Side-chain swaps in a minibinder against an acyl-CoA thioesterase

The target was an acyl-CoA thioesterase from Roseobacteraceae.

Target sequence: MDLPYHKPLTQQHLRGFGIEEPWPFGIGGRVMFSELDPLNHVNNRSYLAWFENVRIAYFADYGLDDTQGPNPRWVLRATSVDYRKELKLHTDYVVTARTTRLGRTSFTMDHAVWSAGGLATFATATIVAVAADGSGAEPLTEATRQVLIARDGAGTV

Starting minibinder: SRFRSKRKFKSPENEKRYEELADELERVFEEFTRKVFSGKGVSRKESNAFIRKMDELFEEARALP

Co-folded model of the target and the binder:
Amino acid sequence: MDLPYHKPLTQQHLRGFGIEEPWPFGIGGRVMFSELDPLNHVNNRSYLAWFENVRIAYFADYGLDDTQGPNPRWVLRATSVDYRKELKLHTDYVVTARTTRLGRTSFTMDHAVWSAGGLATFATATIVAVAADGSGAEPLTEATRQVLIARDGAGTV
Amino acid sequence: SRFRSKRKFKSPENEKRYEELADELERVFEEFTRKVFSGKGVSRKESNAFIRKMDELFEEARALP
């Protein structure tokens, strides 16, 4: 089964790559030379770019980037990354995302990076809804809450 | 139901409409969730439609006096 790159994966692709529930969303890729540090390992900053890209694809797929609607700006406030296994040049990987908690103006996402050897990197991200006019954080709409609950099983406490 | 709350309404008619909206919210949510966990899942278009429908219903419910 060939891994699609840089596109939302089907559940079949996720399971075929060994990624189990409850992970609802992922994007495939292949390690590029420009992503390596001088020690021939994926540079720590490259993971952050992968996490940003998976969030962009996720927002599009979940309907949270609809430019015709009143969507806020989605701003990364905080992140933590646990680098467990190194990835080498030309390794296929999957980056996954799942919203786990809903706050008033924010939500918490889990990210993970997977290779054929299993989980390589785990991360969390706090995403804040910022008003389009820049006035500050604004409450998540109920519709936003409901899509995150329906698709990701996000908790509200 | 996940969409009902304790609210006071200015009339029985407004309360009845609120209950109808809460029932419709539940139906829309359940139908979408069923599609999410089906073998096909949901498309970007279906997620957009879900968000717009939920937003419409919540807005009407919130506006009831």

Every structure here was computed, and every verdict on binding is a prediction drawn from a modelled interface, not a measurement.

With Phe37Arg in the binder's first helix, the modelled complex seemed far more loosely bound than the starting one. Phe37 had only grazed the target's Ala150, and the arginine found no lasting partner. Elsewhere, the binder's Arg44 lost its hydrogen bond to the backbone of the target's Ala60, which may have contributed. The swap was dropped.

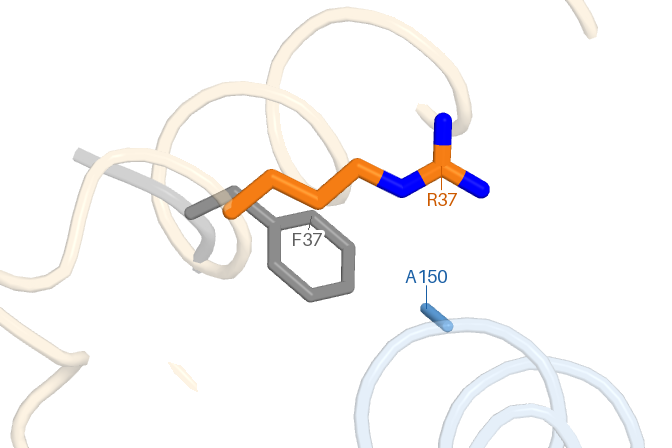
Phe37Arg beside the target's Ala150, with the old side chain in gray, the new one in orange and target residues in blue. The close-ups each come from a single predicted structure, whose polar contacts are dashed; the description keeps to bonds found in a majority of the models.

With Phe50Tyr in the second helix, the binder was predicted to bind much less avidly than the starting design. Phe50 had rested against the target's Gln146 and Val147, whereas the tyrosine design could not be placed reliably on the target. Tyrosine adds only a hydroxyl, so this spot may have little tolerance for a polar group or extra length.

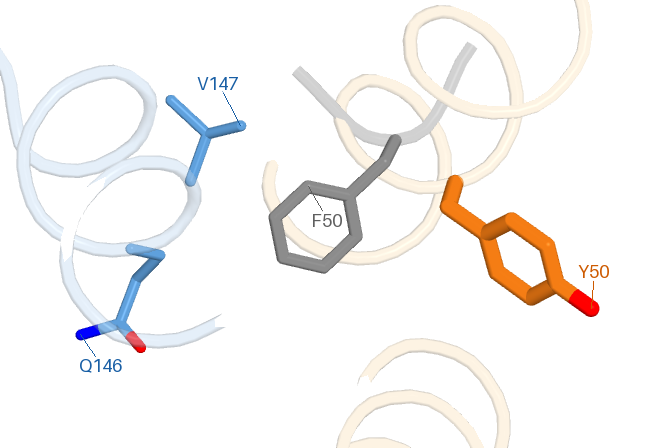
Phe50Tyr with the target's Gln146 and Val147.

With the starting design as the baseline, Asn48Arg in the second helix raised predicted affinity. Asn48 had just brushed a target loop at Gly63. The longer arginine lay against Gly63 and Asp66 and formed salt bridges with Asp65 and Asp66. A flexible, positively charged side chain suits such an acidic loop, which probably explains the gain. This became the best design so far.

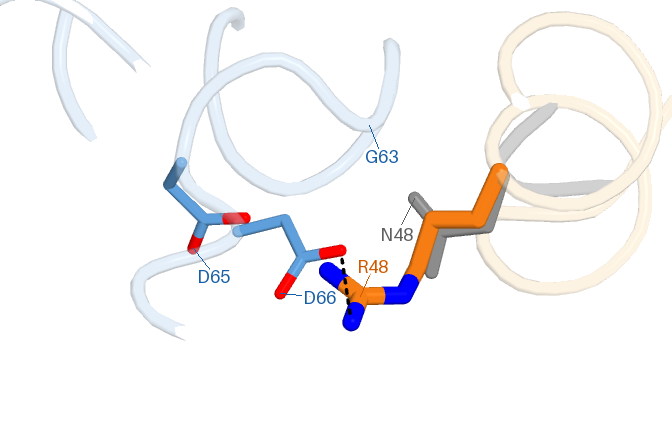
Asn48Arg with the target's Gly63, Asp65 and Asp66.

With Arg2Phe, Val42Ile and Arg52Lys together, the modelled complex seemed more loosely bound than the best design so far. Binder position 2 gave up its faint contact with the target's Gln146 and Ile149. Isoleucine at loop position 42 met the target's Arg151 as valine had, and neither residue at 52 held the target in this comparison. The binder's Thr33 picked up the target's Ala150 and its Ser47 bonded to the backbone of the target's Tyr62, but its Arg44 slipped off the target's Asp61. These mixed changes singled out no swap, and none was kept.

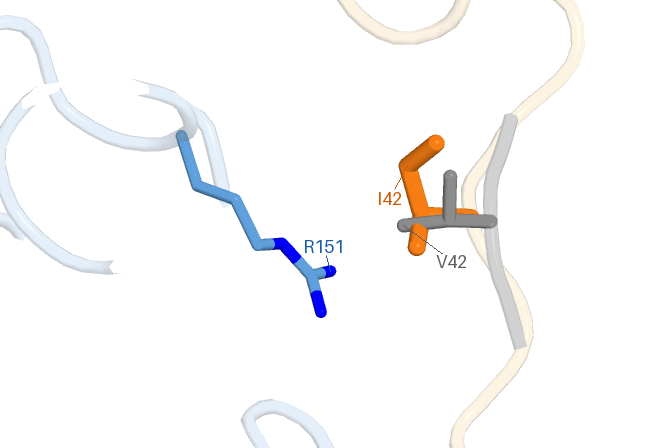
Val42Ile next to the target's Arg151.

With Phe58Ser in the second helix, the binder was expected to bind far less avidly than the best design so far. The ring had covered the target's Glu142 and Gln146, while serine scarcely reached Glu142. Even polar residues offer a ring something to lean on through their methylene groups, and a small serine presumably left that surface bare. A new contact between the binder's Ile51 and the target's Ala143 did not compensate.

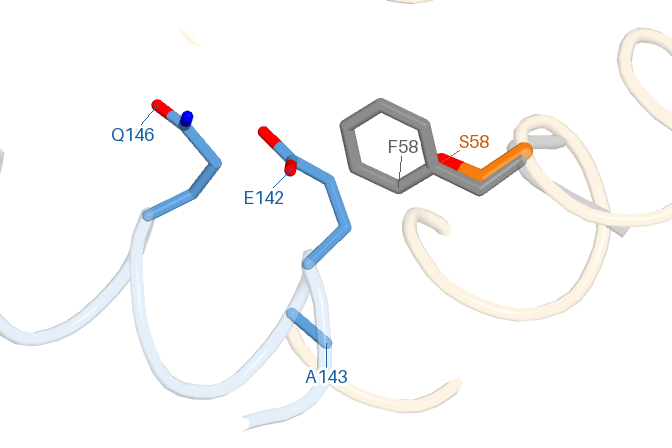
Phe58Ser with the target's Glu142, Ala143 and Gln146.

Against the best design so far, Phe32Tyr, Val42Leu and Ser47Asn together sharply lowered predicted affinity. In the first helix, Tyr32 kept the target's Val147 and Arg151 but lost Ala150, and Leu42 lost Arg151. In the second helix, Asn47 preserved serine's contact with the target's Tyr62 and its hydrogen bond to Arg151, adding a bond to the backbone of Asp61. The binder's Asp55 and Phe58 also gained the target's Pro70 and Ala143, respectively. However, the binder's Phe29 left the target's Ile149, and its Arg44 lost both the Ala60 backbone bond and the Asp61 contact. The scattered losses may have outweighed the gains, though no single swap could be blamed.

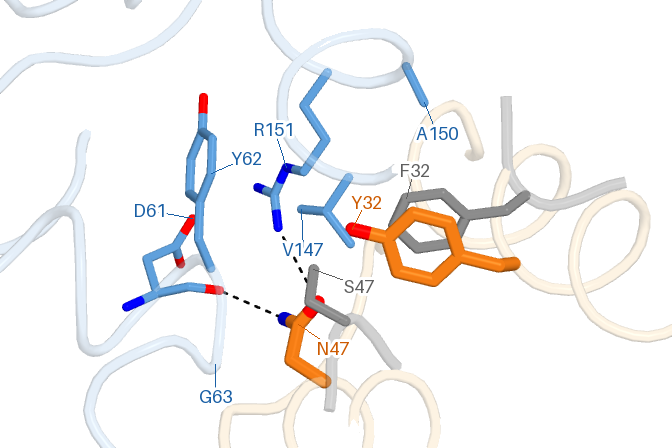
Ser47Asn and Phe32Tyr with the target's Asp61, Tyr62, Gly63, Val147, Ala150 and Arg151.

With Val42Tyr, the modelled complex seemed much more loosely bound than the best design so far. Valine had sat against the target's Arg151, but tyrosine left the binder without a dependable placement. Isoleucine had retained that contact and leucine had not, each alongside other swaps, so this loop position may prefer a compact side chain that branches near the backbone.

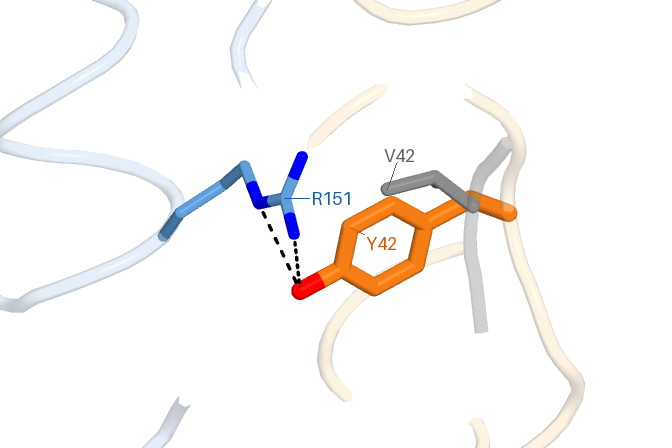
Val42Tyr next to the target's Arg151.

With Phe50Arg, the binder was predicted to bind far less avidly than the best design so far. No convincing complex emerged to replace the one in which Phe50 met the target's Gln146 and Val147. Arginine had suited the acidic loop, but here it would bring a charge up against a nonpolar valine, a likely mismatch.

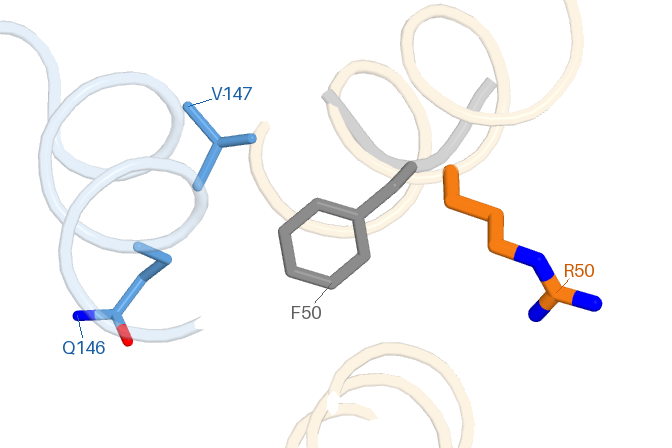
Phe50Arg, laid onto the earlier design's pose, with the target's Gln146 and Val147.

With the best design so far as the baseline, Phe50Tyr, now in the presence of Arg48, greatly lowered predicted affinity. As before, the ring's contacts with the target's Gln146 and Val147 gave way to an uncertain placement. Better charge pairing at the target's loop apparently could not rescue a poor fit on its helix.

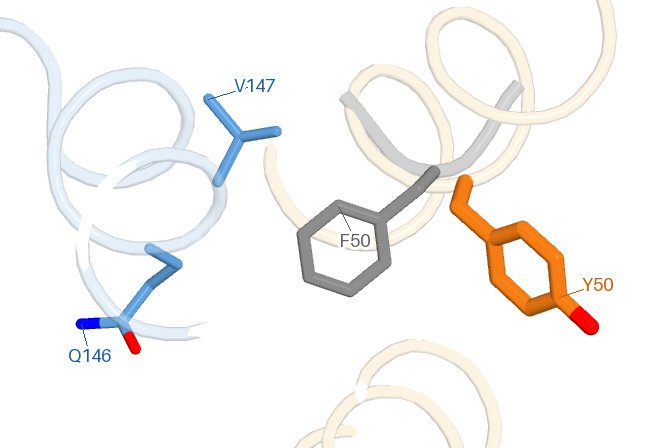
Phe50Tyr, laid onto the earlier design's pose, with the target's Gln146 and Val147.

With Phe37Arg, now in the presence of Arg48, the modelled complex seemed more tightly bound than the best design so far. Again a light touch on the target's Ala150 disappeared and the arginine took no regular partner, but this time the binder's Arg44 kept its backbone hydrogen bond. The contacts did not explain the gain itself. The reversal showed that a swap's predicted effect can depend on the surrounding sequence. This design, carrying Arg37 and Arg48, became the best so far.

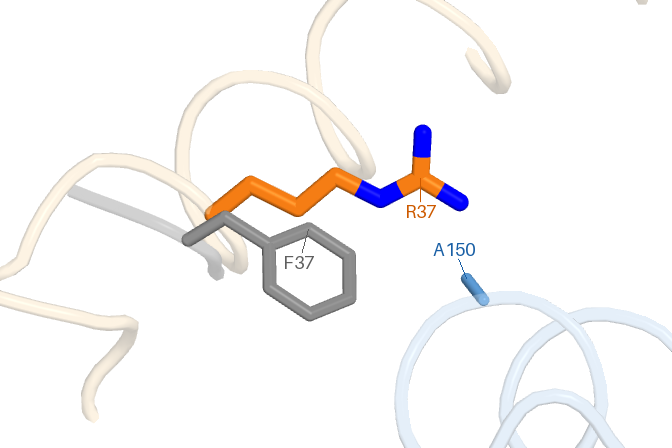
Phe37Arg beside the target's Ala150.

With Phe58Leu, the binder was expected to bind much less avidly than the best design so far. Leucine still lay against the target's Glu142 but no longer against Gln146. Being hydrophobic was evidently not enough, and the breadth of the phenyl ring may have been what let it span both residues.

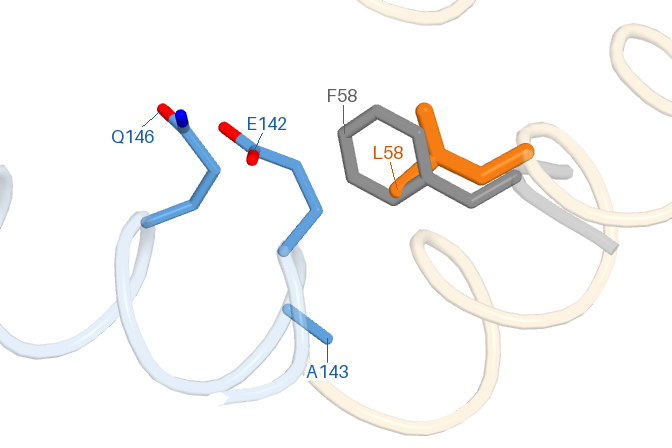
Phe58Leu with the target's Glu142, Ala143 and Gln146.

Relative to the best design so far, Ser43Ala, Arg44Ala and Phe58Asn together lowered predicted affinity steeply, leaving no trustworthy model of the complex. Ser43, in the binder's loop, had only skimmed the target's Asp61. Arg44, on the second helix, had lain along the target's Ala60 and Asp61, hydrogen-bonded to the Ala60 backbone and paired with Asp65. Alanine can supply neither polar interaction. Since the ring at 58 went too, the cost of losing Arg44 alone remained unknown.

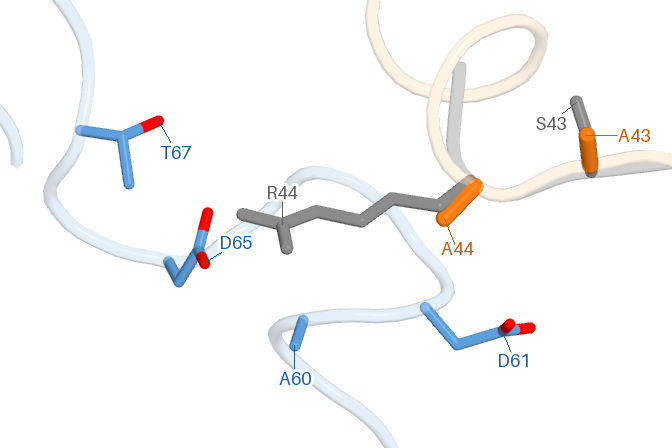
Arg44Ala and Ser43Ala, laid onto the earlier design's pose, with the target's Ala60, Asp61, Asp65 and Thr67.

With Ile51Val, Asp55Glu and Phe58Gln, all in the second helix, the modelled complex seemed far more loosely bound than the best design so far, and the binder shifted on the target. Position 51 moved from the target's Gly63, Leu64 and Val147 to Gln146. Position 55 traded a slight contact with the target's Ala143 for one with Ile149 and a salt bridge to Arg145. Gln58 abandoned the target's Glu142 and Gln146, hydrogen-bonding to the backbone of Ala154 and Gly155 and lying against Gly155 and Val157. These new polar links apparently could not replace the original fit.

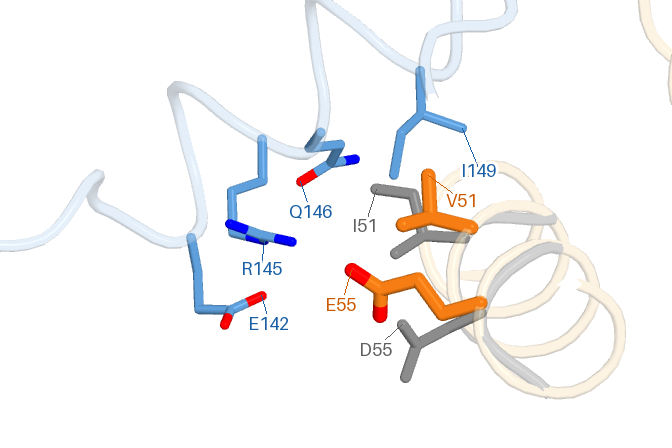
Ile51Val and Asp55Glu, with the old binder laid onto the new pose, beside the target's Glu142, Arg145, Gln146 and Ile149.

With Lys40Glu, the binder was predicted to bind about as avidly as before. Neither side chain at this loop position engaged the target consistently, which probably explains why even a reversal of charge mattered so little. The best design so far kept Lys40.

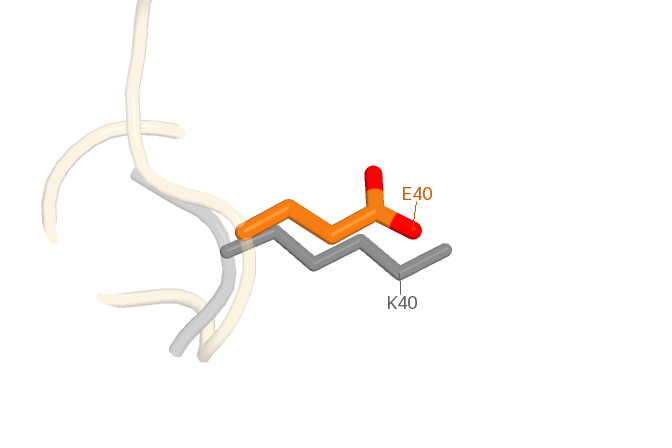
Lys40Glu, with no target residue close enough to be drawn.

Compared with the best design so far, Arg2Lys, Phe29Leu and Phe58Tyr together greatly lowered predicted affinity. Binder position 2 lost a marginal contact with the target's Gln146. In the first helix, Phe29 had stretched across the target's Gln146, Ile149 and Ala150, but leucine reached only Gln146. Tyr58 held the target's Glu142 and let go of Gln146, while the binder's Ile51 gained the target's Ala143. Thinner coverage of this target helix was a plausible cause, though each swap's share was unclear.

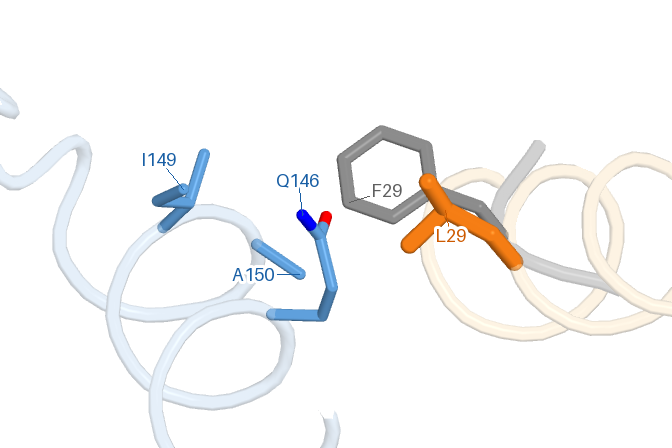
Phe29Leu with the target's Gln146, Ile149 and Ala150.

With Ser1Asn, Ile51Val and Glu59Lys, the modelled complex seemed more tightly bound than the best design so far. Binder positions 1 and 59 stayed clear of lasting contact before and after. The shorter Val51 kept the target's Val147 but released Gly63 and Leu64, and the binder's Arg52 came to rest on the target's Gln68. Valine may have let the helix settle differently, or Lys59 may have suited the acidic surface from a distance, but the contacts did not settle the cause. All three swaps were carried forward as the best design so far.

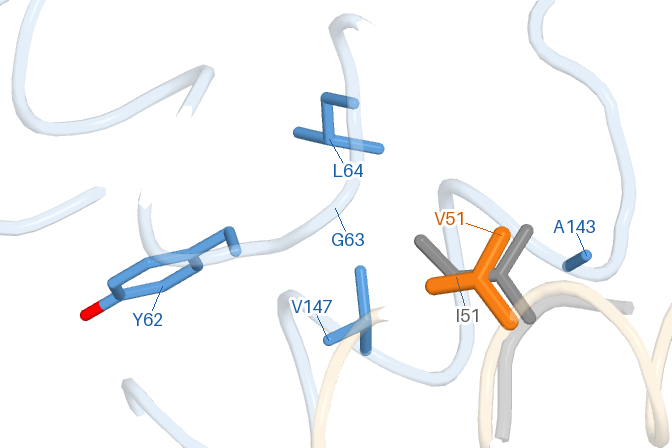
Ile51Val with the target's Tyr62, Gly63, Leu64, Ala143 and Val147.

With Phe50His, the binder was expected to bind far less avidly than the best design so far. The smaller, more polar ring held neither the target's Gln146 nor Val147, and the binder's Arg52 lost the target's Gln68. New links from the binder's Ser47, Arg48 and Asp55 to the target's Tyr62 backbone, Asp65 and Pro70, respectively, did not make up for this. Tyrosine, arginine and histidine all brought polar atoms to position 50, suggesting that it needed a wholly nonpolar side chain.

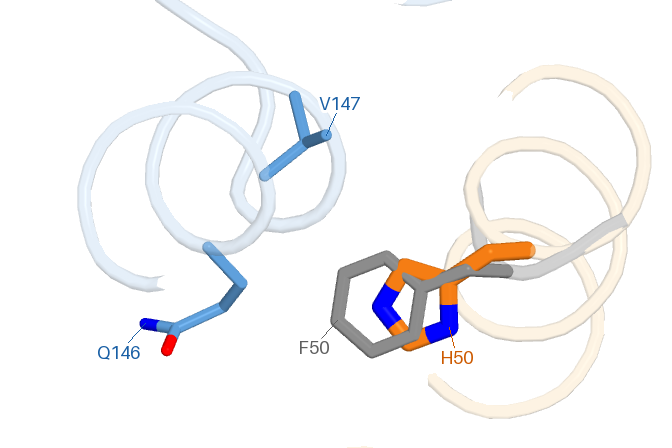
Phe50His with the target's Gln146 and Val147.

With the best design so far as the baseline, Phe58Ile lowered predicted affinity. Like leucine, isoleucine kept the target's Glu142 and lost Gln146. The drop was milder than leucine's, although the two were tried in different backgrounds. The binder's Arg48 regained a salt bridge with the target's Asp65, which had lapsed in the best design so far, but the swap was not kept.

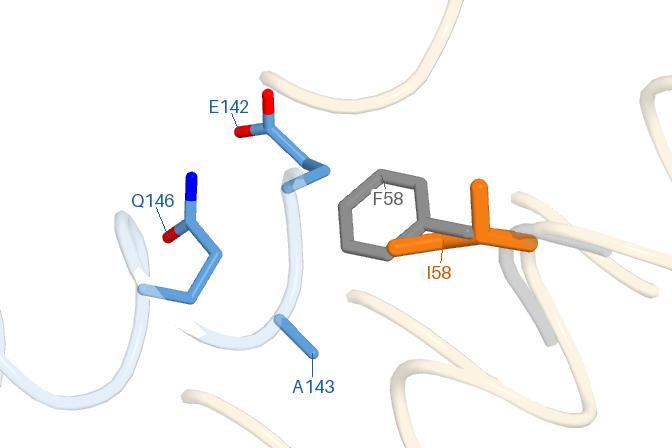
Phe58Ile with the target's Glu142, Ala143 and Gln146.

With Ser47Gly, Arg48Asn and Val51Met, the complex was predicted to be far more loosely bound than the best design so far, and its arrangement became uncertain. Ser47 had touched the target's Tyr62 and hydrogen-bonded to Arg151, Arg48 had leaned on the target's Asp66, and Val51 on its Val147. Glycine removes the hydroxyl and tends to weaken helices, asparagine reverses an earlier favorable swap, and methionine needs more room than valine. Any of these could have contributed.

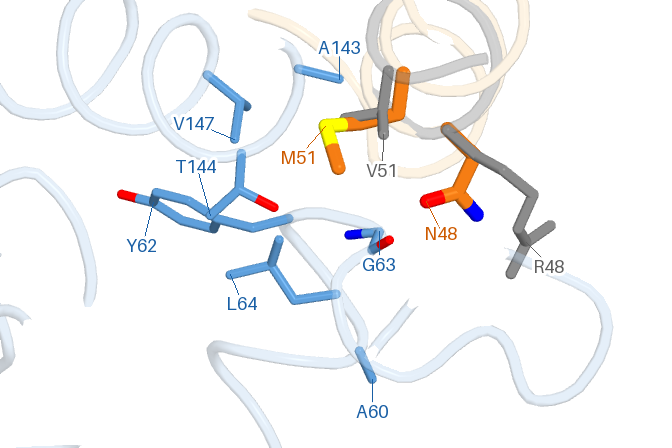
Val51Met and Arg48Asn with the target's Ala60, Tyr62, Gly63, Leu64, Ala143, Thr144 and Val147.

The best design overall carried Ser1Asn, Phe37Arg, Asn48Arg, Ile51Val and Glu59Lys. It was predicted to bind far more tightly than the starting design, with a confidently modelled interface.

Final minibinder: NRFRSKRKFKSPENEKRYEELADELERVFEEFTRKVRSGKGVSRKESRAFVRKMDELFKEARALP

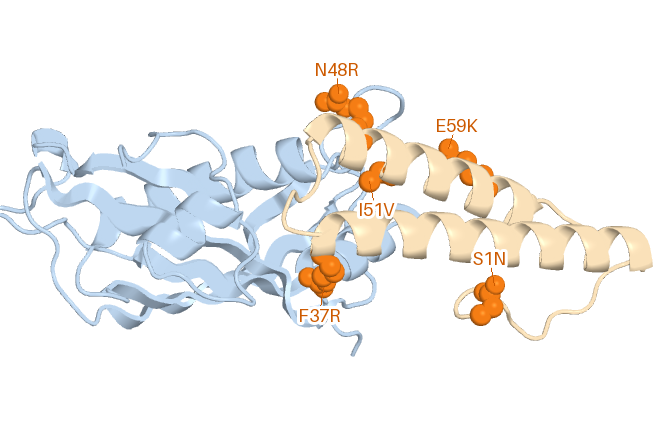
The whole final complex, with the target in pale blue, the binder in pale orange and the side chains that differ from the start as orange spheres.

The predictions favored broad nonpolar coverage of the target helix running from Glu142 to Arg151. The clearest preferences were for phenylalanine at binder position 50, over the target's Gln146 and Val147, and at 58, across its Glu142 and Gln146. The binder's Phe29 and Phe32 extended that coverage toward the target's Ile149, Ala150 and Arg151, though they were changed only in combinations. The binder's Phe3, Val36 and Met54 also contributed contacts but were never varied. Compact side chains completed the fit: Val42 against the target's Arg151, Val51 against its Val147, and Ser47 touching its Tyr62 while hydrogen-bonding to Arg151.

Along the target's acidic stretch from Asp61 to Asp66, the predictions favored long, positively charged side chains. In the final model, the binder's Arg44 bonded to the target's Ala60 backbone and paired with Asp65, its Arg48 lay against Asp66, and its Arg52 paired with Asp66 while touching Gln68. Arg48 had the most direct support, although its salt bridges came and went between designs. The predictions argued against polar groups at binder position 50, smaller side chains at 58, a bulky ring at 42, and trading established nonpolar contacts for new hydrogen bonds elsewhere.